# Remodelling a Two-Helix Interface on the Deamidase CheD

## The chemical problem of the site

The target is CheD, a probable chemoreceptor glutamine deamidase from Steroidobacteraceae; enzymes of this family convert specific glutamines of bacterial chemoreceptors to glutamates. The site considered here is mixed in character. Its middle is greasy, lined by Leu29, Met52, Leu53, Met102, Phe103, Leu109 and Leu161, while its rim carries charge of both signs: Lys13 and Arg156 are basic, and Asp105, Glu108 and Glu111 are acidic. A binder must therefore cover nonpolar surface without leaving the charged rim unanswered.

Target sequence: MLHTSSMSEVVLKIGQFYFGGGRTKIRTLLGSCVSITMWHPRLKIGGMCHYMLPQRGAGGTASSAAEGNYADEVMQMFLGEIRHAGTRPRDYIVKLFGGGCMFADSSELREVSGRNVSAGRTLLARHGFSISAENTGGSGSRVLVFELWSGDVWIRRGLALAT

The binder is an 81-residue helical miniprotein that meets this surface with its second and third helices.

Starting binder sequence: MEEERRERFKEKLKAVFAKARKIKSKASRLNLPKLETFAARLIKFIERALEEDNEDYDEESEDEEEILEQLAFQLEIYVLQ

Computed backbone of the complex, before any changes:
Amino acid sequence: MLHTSSMSEVVLKIGQFYFGGGRTKIRTLLGSCVSITMWHPRLKIGGMCHYMLPQRGAGGTASSAAEGNYADEVMQMFLGEIRHAGTRPRDYIVKLFGGGCMFADSSELREVSGRNVSAGRTLLARHGFSISAENTGGSGSRVLVFELWSGDVWIRRGLALAT
Amino acid sequence: MEEERRERFKEKLKAVFAKARKIKSKASRLNLPKLETFAARLIKFIERALEEDNEDYDEESEDEEEILEQLAFQLEIYVLQ
Repeated sequence: MLHTSSMSEVVLKIGQFYFGGGRTKIRTLLGSCVSITMWHPRLKIGGMCHYMLPQRGAGGTASSAAEGNYADEVMQMFLGEIRHAGTRPRDYIVKLFGGGCMFADSSELREVSGRNVSAGRTLLARHGFSISAENTGGSGSRVLVFELWSGDVWIRRGLALAT
Repeated sequence: MEEERRERFKEKLKAVFAKARKIKSKASRLNLPKLETFAARLIKFIERALEEDNEDYDEESEDEEEILEQLAFQLEIYVLQ
């Protein structure tokens, strides 16, 4: 029997989605975008997303497949994984991150980031999840590292873009 | 080499700059003033970054470039919708 310990690192870019387990770290850099982390404490599985908008726009190109760029479609990806694992929304510890304002005095940027955060909260509540922790809003970026073996999320704040 | 990373960083900034200019022009044609203003702010930030002495290049600079790419992509989707 091999006594090996290996760790995988996943760098999650805008619009990407990951769900899995094992000794995996998932790292992402958020500006106005939002990440949801979900973690099953008994099975030690979970996932992370990086969405940029609440939903696909009316004039956008139609797609039959869910996309990780949109909060509502990301929610369907999470629900699919949760169902595949034979689990329920209430089984997961859920956290919400991001929605930073990257230009300190821009009402346009605040509106975008605010809508992204609100969409996450609304979708999570609608589908039977409870948010156990939030680190959203404010100024500047966030680097997250989500450790799937422990469920811990480590955060480092970055600066807003200088004026 | 650190010099090669610095050159790639500058190339990425120039690419985002060009994209932001195209987005600004399209937002103007479509009469989307909030998005046009946002694009203009991206352009201004990148211009200043390209004019600065790159002896200060570091890992935080790479994170900033990635954030600018995210913002430009997000804005592009907004304008196309």

All structures and binding outcomes described below come from a prediction model, not from experiment. Each design is compared with the current lead, which at first is the starting binder.

## The acidic edge and the Phe103 surface

The first design combines Lys34Arg with Leu71Ile. In the starting binder, Lys34 on helix 2 lies against target Glu108, and Leu71 on helix 3 lies against target Phe103. In terms of binding the target, the pair presumably leaves the binder on par with the current lead, which is retained. Arg34 still rests on Glu108, and Ile71 touches Met102 as well as Phe103. Both changes conserve character, charge in one case and nonpolar bulk in the other, which probably explains the small effect.

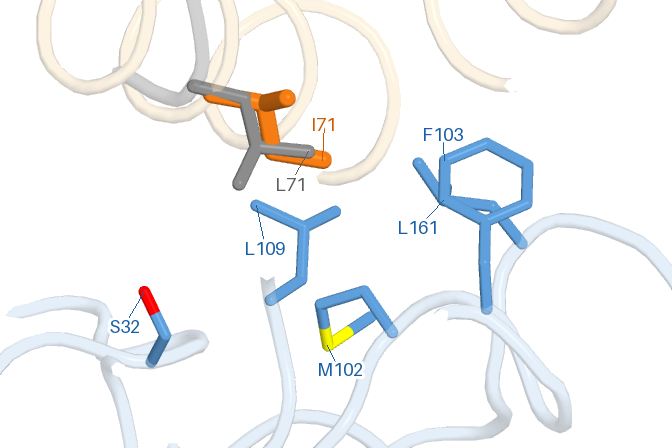
Close-up of Leu71Ile, with the old side chain in gray, the new one in orange and target residues including Met102, Phe103 and Leu109 in blue. Throughout, dashed lines are the polar contacts of just the one model drawn; a bond that most other predictions lack is treated as absent in the text.

The second design again carries Lys34Arg, now with Phe38Asp. Phe38, on helix 2, covers target Phe103 and Leu109 in the lead, beside the Lys34 contact with Glu108. What Lys34Arg/Phe38Asp does to predicted binding, relative to the lead, is improve it, and this design becomes the current lead. Arg34 now forms salt bridges with Glu108 and Glu111 and a hydrogen bond to the backbone of Ser107, while Asp38 hydrogen-bonds to the backbone of Glu108 and Leu109. Polar partners at this edge may repay the lost aromatic contact, though the shares of the two changes are not separated.

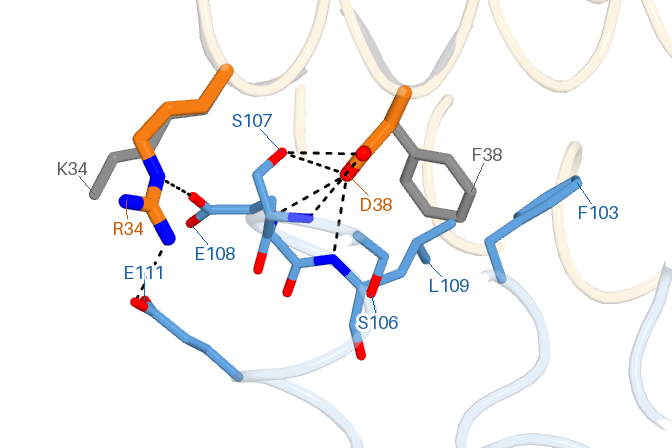
Close-up of Phe38Asp and Lys34Arg, with target residues including Ser107, Glu108, Leu109 and Glu111.

## The outer helix and the Leu109 surface

Glu4Ala alters helix 1, at a position with no steady contact to the target. With this change, the predicted affinity of the binder for the target stays where it was, and the lead is kept. Ala4 makes no steady contact either. A residue this remote from the interface would be expected to matter little.

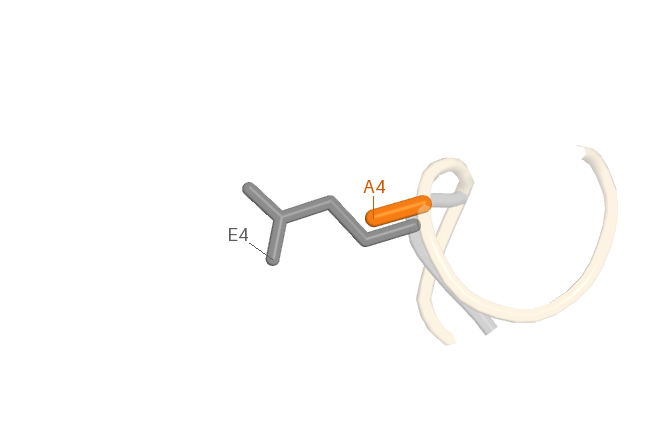
Close-up of Glu4Ala, where no target residue is close enough to be drawn.

The next design joins Glu64Lys and Leu75Tyr, both on helix 3. Glu64 only grazes target Leu161, whereas Leu75 sits against target Leu109. In terms of binding, the pair presumably makes the binder inferior to the current lead, which stands. Lys64 and Tyr75 keep the same direct contacts, but Asp38 gives up its hydrogen bonds to the backbone of Glu108 and Leu109 for one to Ser106. The larger, partly polar tyrosine may disturb its surroundings, but the reversed charge at position 64 could equally contribute.

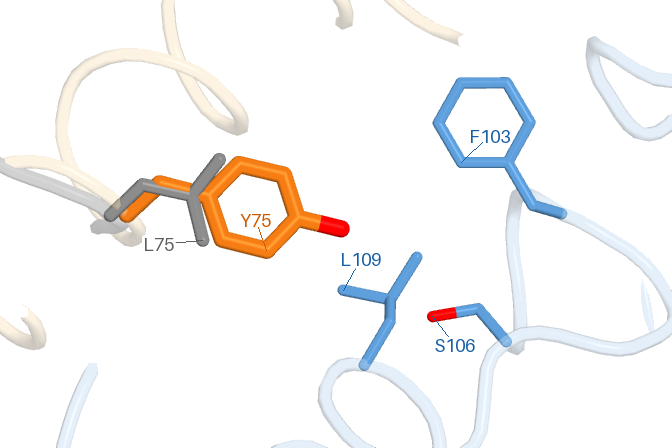
Close-up of Leu75Tyr, with target residues Phe103, Ser106 and Leu109.

## The centre of the two helices

Arg41Lys and Leu71Met are introduced together. In the lead, Arg41 on helix 2 lies on target Phe103, and Leu71 on helix 3 fills the space between Met102, Phe103 and Leu109. What Arg41Lys/Leu71Met does to predicted binding is reduce it, by a large margin, so the lead is unchanged. The binder shifts on the target: Lys41 has no steady contact, Met71 exchanges Leu109 for Leu161, and Arg34 loses its salt bridge with Glu111. Methionine is longer and more flexible than leucine and may fit this space less well, but the design does not isolate its effect from that of Lys41.

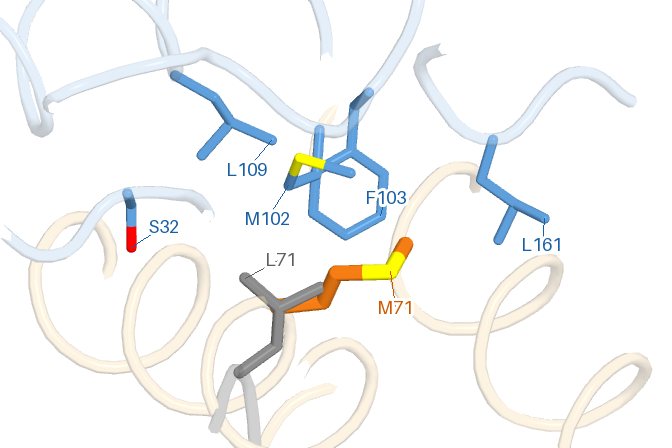
Close-up of Leu71Met, with target residues including Met102, Phe103, Leu109 and Leu161.

Ile67Val is a single change on helix 3, where Ile67 contacts target Leu29, Met102 and Ser141. With Ile67Val, the predicted affinity of the binder for the target falls far below that of the lead, which is retained. Val67 still meets Leu29 and Met102 but no longer Ser141, and Arg34, well away from the change, loses its salt bridge with Glu111. Valine is one carbon smaller, so the likely cause is underfilling, although the size of the loss exceeds what one missing contact readily explains.

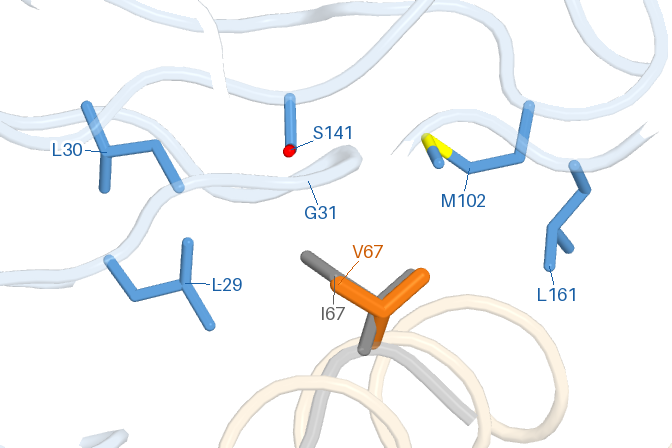
Close-up of Ile67Val, with target residues including Leu29, Met102 and Ser141.

Arg41Asn and Gln74Ile come next. Arg41 lies on target Phe103; Gln74, on helix 3, hydrogen-bonds to Ser32 and to the backbone of Met52, and also touches Met52 and Leu109. In terms of binding the target, Arg41Asn/Gln74Ile presumably makes the binder superior to the current lead, and it takes that place. Asn41 makes only light contact with Phe103, Asp105 and Ser106, while Leu42 and Phe45 of the binder now reach Phe103. Ile74 gives up the hydrogen bonds but keeps Met52 and Leu109 and adds Val112. A nonpolar side chain plausibly suits these nonpolar neighbours, though the credit cannot be divided between the two changes.

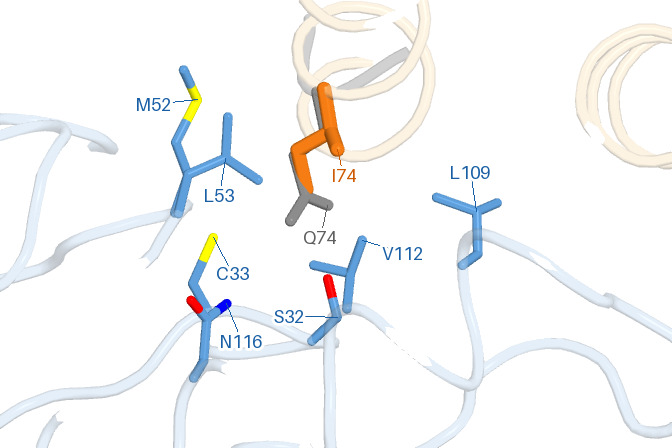
Close-up of Gln74Ile, with target residues including Ser32, Met52, Leu109 and Val112.

## The Lys13 edge and the Leu161 surface

Gln70Arg and Leu80Tyr both fall on helix 3. Gln70 touches target Ile14 and hydrogen-bonds to the backbone of Leu29; Leu80 has no steady target contact. What Gln70Arg/Leu80Tyr does to predicted binding is weaken it severely, and the lead stays in place. Arg70 preserves both of the old contacts and even adds a hydrogen bond to His50, yet nearby Ile67 loses Ser141, Phe73 loses Ile14 and Ile74 loses Met52. The bulkier, charged arginine may displace its neighbours, but the role of Tyr80 remains open.

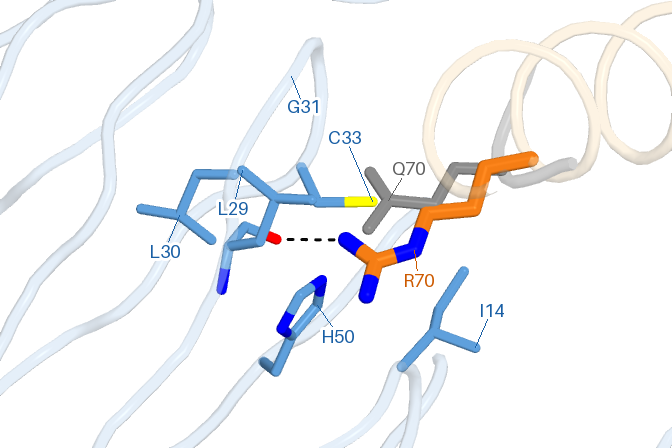
Close-up of Gln70Arg, with target residues including Ile14, Leu29 and His50.

Arg48Ile and Glu66Ala remove one charged residue from each contacting helix. Arg48, on helix 2, hydrogen-bonds to the backbone of target Thr163; Glu66, on helix 3, forms a salt bridge with target Lys13 and lies against Leu29. With these changes, the affinity of the binder for the target is predicted to fall, and the lead is not replaced. Ile48 has no steady contact, and Ala66 merely grazes Leu29. The loss of polar partners, including the one for Lys13, is a reasonable explanation, though the two changes are not resolved.

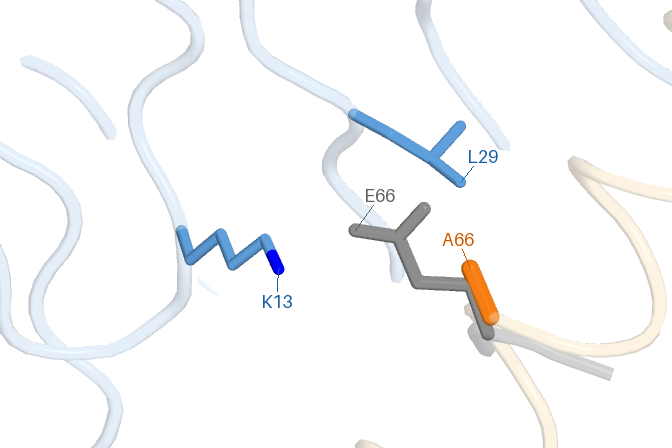
Close-up of Glu66Ala, with target residues Lys13 and Leu29.

Leu68Ser and Phe73Met also lie on helix 3. Leu68 covers target Leu161, and Phe73 contacts target Ile14 and Met52. In terms of binding, the pair presumably makes the binder far inferior to the current lead, which is kept. The prediction settles on no reliable placement for this variant, so its new contacts cannot be read. Serine is small and polar and would be expected to cover Leu161 poorly, but Met73 may share the blame.

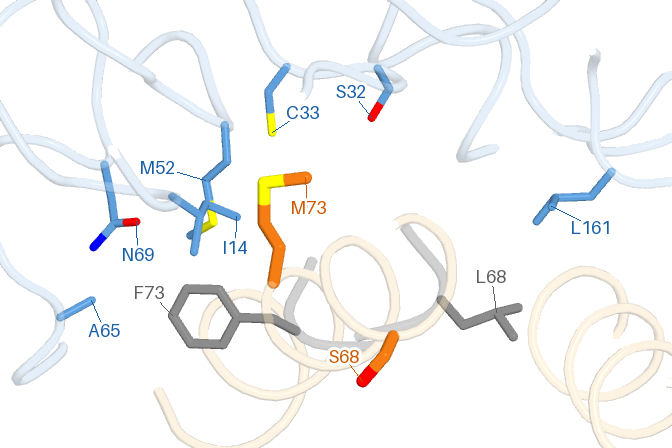
Close-up of Phe73Met and Leu68Ser, laid onto the earlier design's pose, with target residues including Ile14, Met52 and Leu161.

## Along the third helix to the chain end

Tyr78Leu changes a helix 3 residue that touches target Leu53, Glu108 and Val112 and hydrogen-bonds to target Arg115. What Tyr78Leu does to binding, relative to the lead, is predicted to be an improvement, and the variant becomes the current lead. Leu78 grazes the same three residues and loses the hydrogen bond to Arg115. The contacts therefore thin out, and they do not explain the gain.

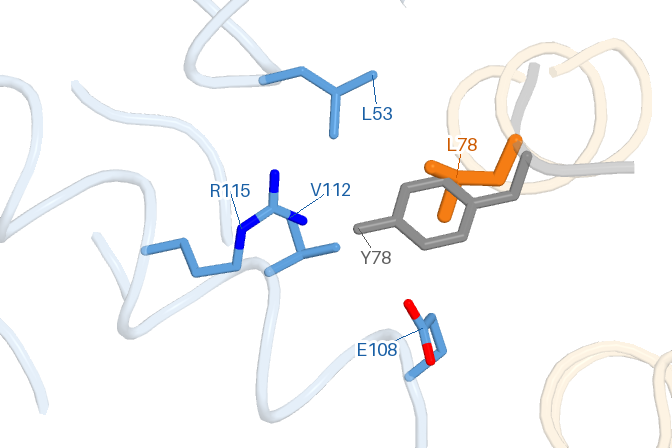
Close-up of Tyr78Leu, with target residues Leu53, Glu108, Val112 and Arg115.

Gln81Arg alters the last residue of the chain, which rests on target Gly57. With Gln81Arg, the predicted affinity stays where it was, and the lead is unchanged. Arg81 contacts Gly57 only lightly. At a chain end with so little contact, a small effect is unsurprising.

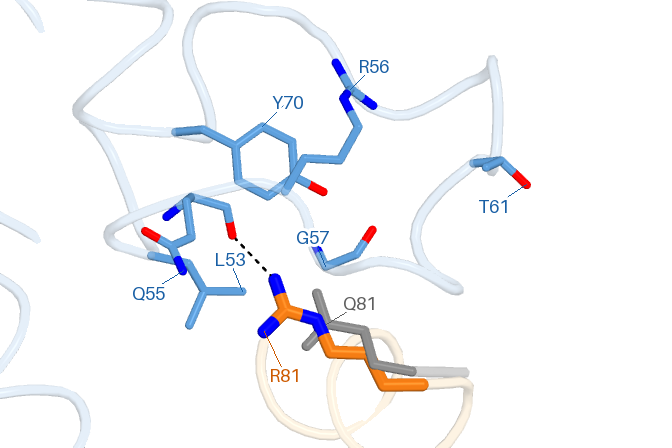
Close-up of Gln81Arg, with target residues including Gln55, Gly57 and Tyr70.

Ser28Arg and Ile67Leu are then combined. Ser28, on helix 1, has no steady target contact, while Ile67 again meets Leu29, Met102 and Ser141. In terms of binding the target, the pair presumably leaves the binder on par with the current lead, which is retained. Arg28 gains no steady contact; Leu67 keeps Leu29 and Ser141 but not Met102. Leucine has the same number of carbons as isoleucine, which may be why it is tolerated.

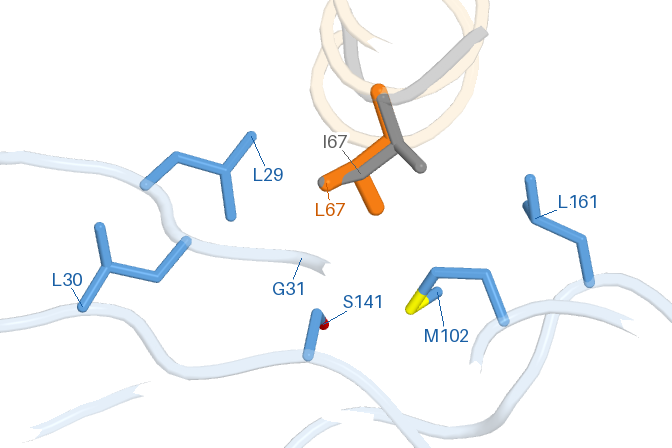
Close-up of Ile67Leu, with target residues including Leu29, Met102 and Ser141.

Ile77Thr is paired with Gln81Arg. Ile77, on helix 3, lies on target Met52 and Leu53, and Gln81 rests on Gly57. What this pair does to predicted binding is essentially nothing, and the lead remains. Thr77 keeps both of its neighbours, and Arg81 adds a hydrogen bond to the backbone of Gln55 while still touching Gly57. Threonine retains a methyl group that can meet nonpolar surface, which may limit the cost.

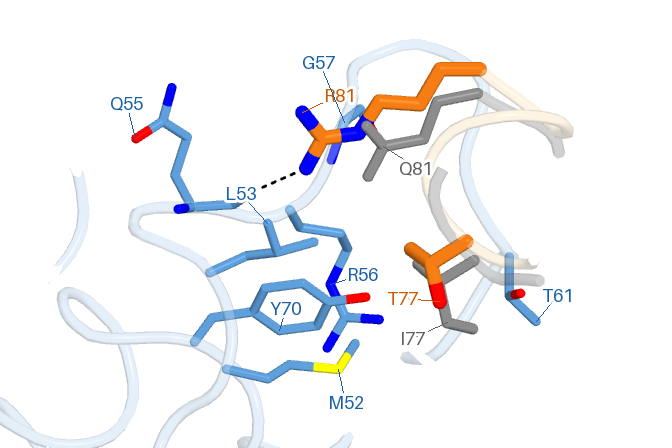
Close-up of Ile77Thr and Gln81Arg, with target residues including Met52, Leu53, Gln55 and Gly57.

Phe73Arg replaces the aromatic residue that contacts target Ile14 and Met52. With Phe73Arg, the predicted affinity of the binder again holds level, and the lead is not displaced. Arg73 keeps Ile14 but loses Met52, while Ile74 gains Val112. The carbon chain of arginine can still cover nonpolar surface, which may offset the lost ring.

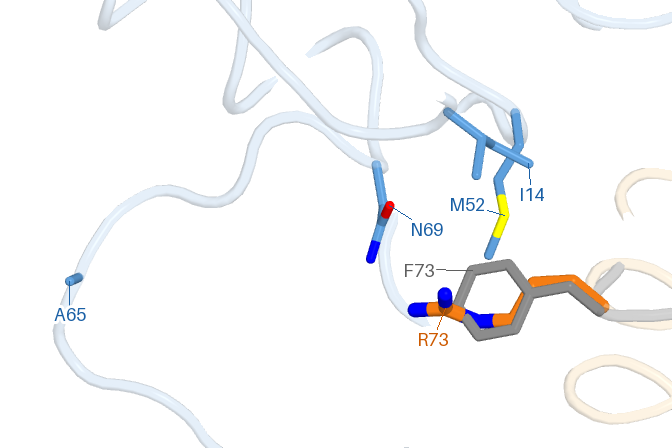
Close-up of Phe73Arg, with target residues including Ile14, Met52 and Asn69.

## The final complex and what the site asks for

The best design overall carries Lys34Arg, Phe38Asp, Arg41Asn, Gln74Ile and Tyr78Leu, and its predicted binding is far better than that of the starting binder.

Final binder sequence: MEEERRERFKEKLKAVFAKARKIKSKASRLNLPRLETDAANLIKFIERALEEDNEDYDEESEDEEEILEQLAFILEILVLQ

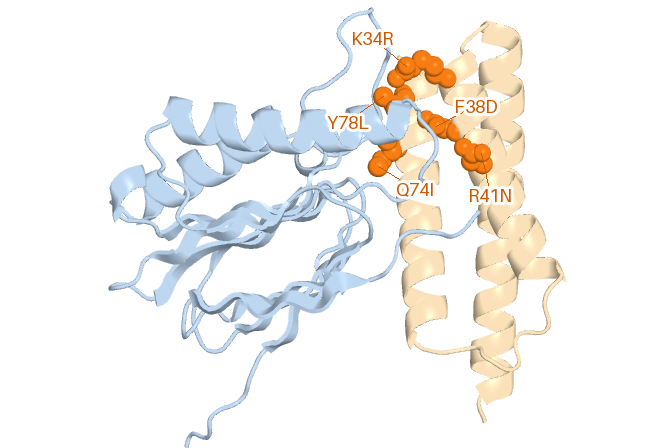
The whole final complex, with the target in pale blue, the binder in pale orange and the side chains that differ from the start as orange spheres.

The predictions favor a binder that treats the middle and the rim of this site differently. Along the middle, position 67 needs a nonpolar side chain of full size: isoleucine and, in a paired design, leucine serve, whereas valine costs much. Position 71 accepts leucine or isoleucine; methionine is doubtful, having been tried only beside Lys41. Leucine at 68, against Leu161, looks worth keeping, since its replacement by serine belongs to a failed pair and Phe73, the other member, tolerates arginine on its own. Isoleucine at 74 and leucine at 78 are favored, the first only in company with Asn41 and the second without a clear structural reason.

At the acidic edge, the favored combination is arginine at 34, facing Glu108 and Glu111, with aspartate at 38, bonded to the backbone of Glu108 and Leu109. Lys34Arg gives no gain when paired with Leu71Ile, which hints that Asp38 matters, but does not prove it. At the opposite edge, Glu66 answers Lys13 and Arg48 reaches the backbone of Thr163; removing both is unfavorable. Gln70 and Leu75 are also best left alone, with the reservation that each was changed only alongside another residue. Positions 4, 73 and 81 appear permissive, as does 77 towards threonine. The main things to avoid are shortened side chains in the nonpolar middle, lost charge partners at the rim, and added bulk where neighbouring residues are already well placed.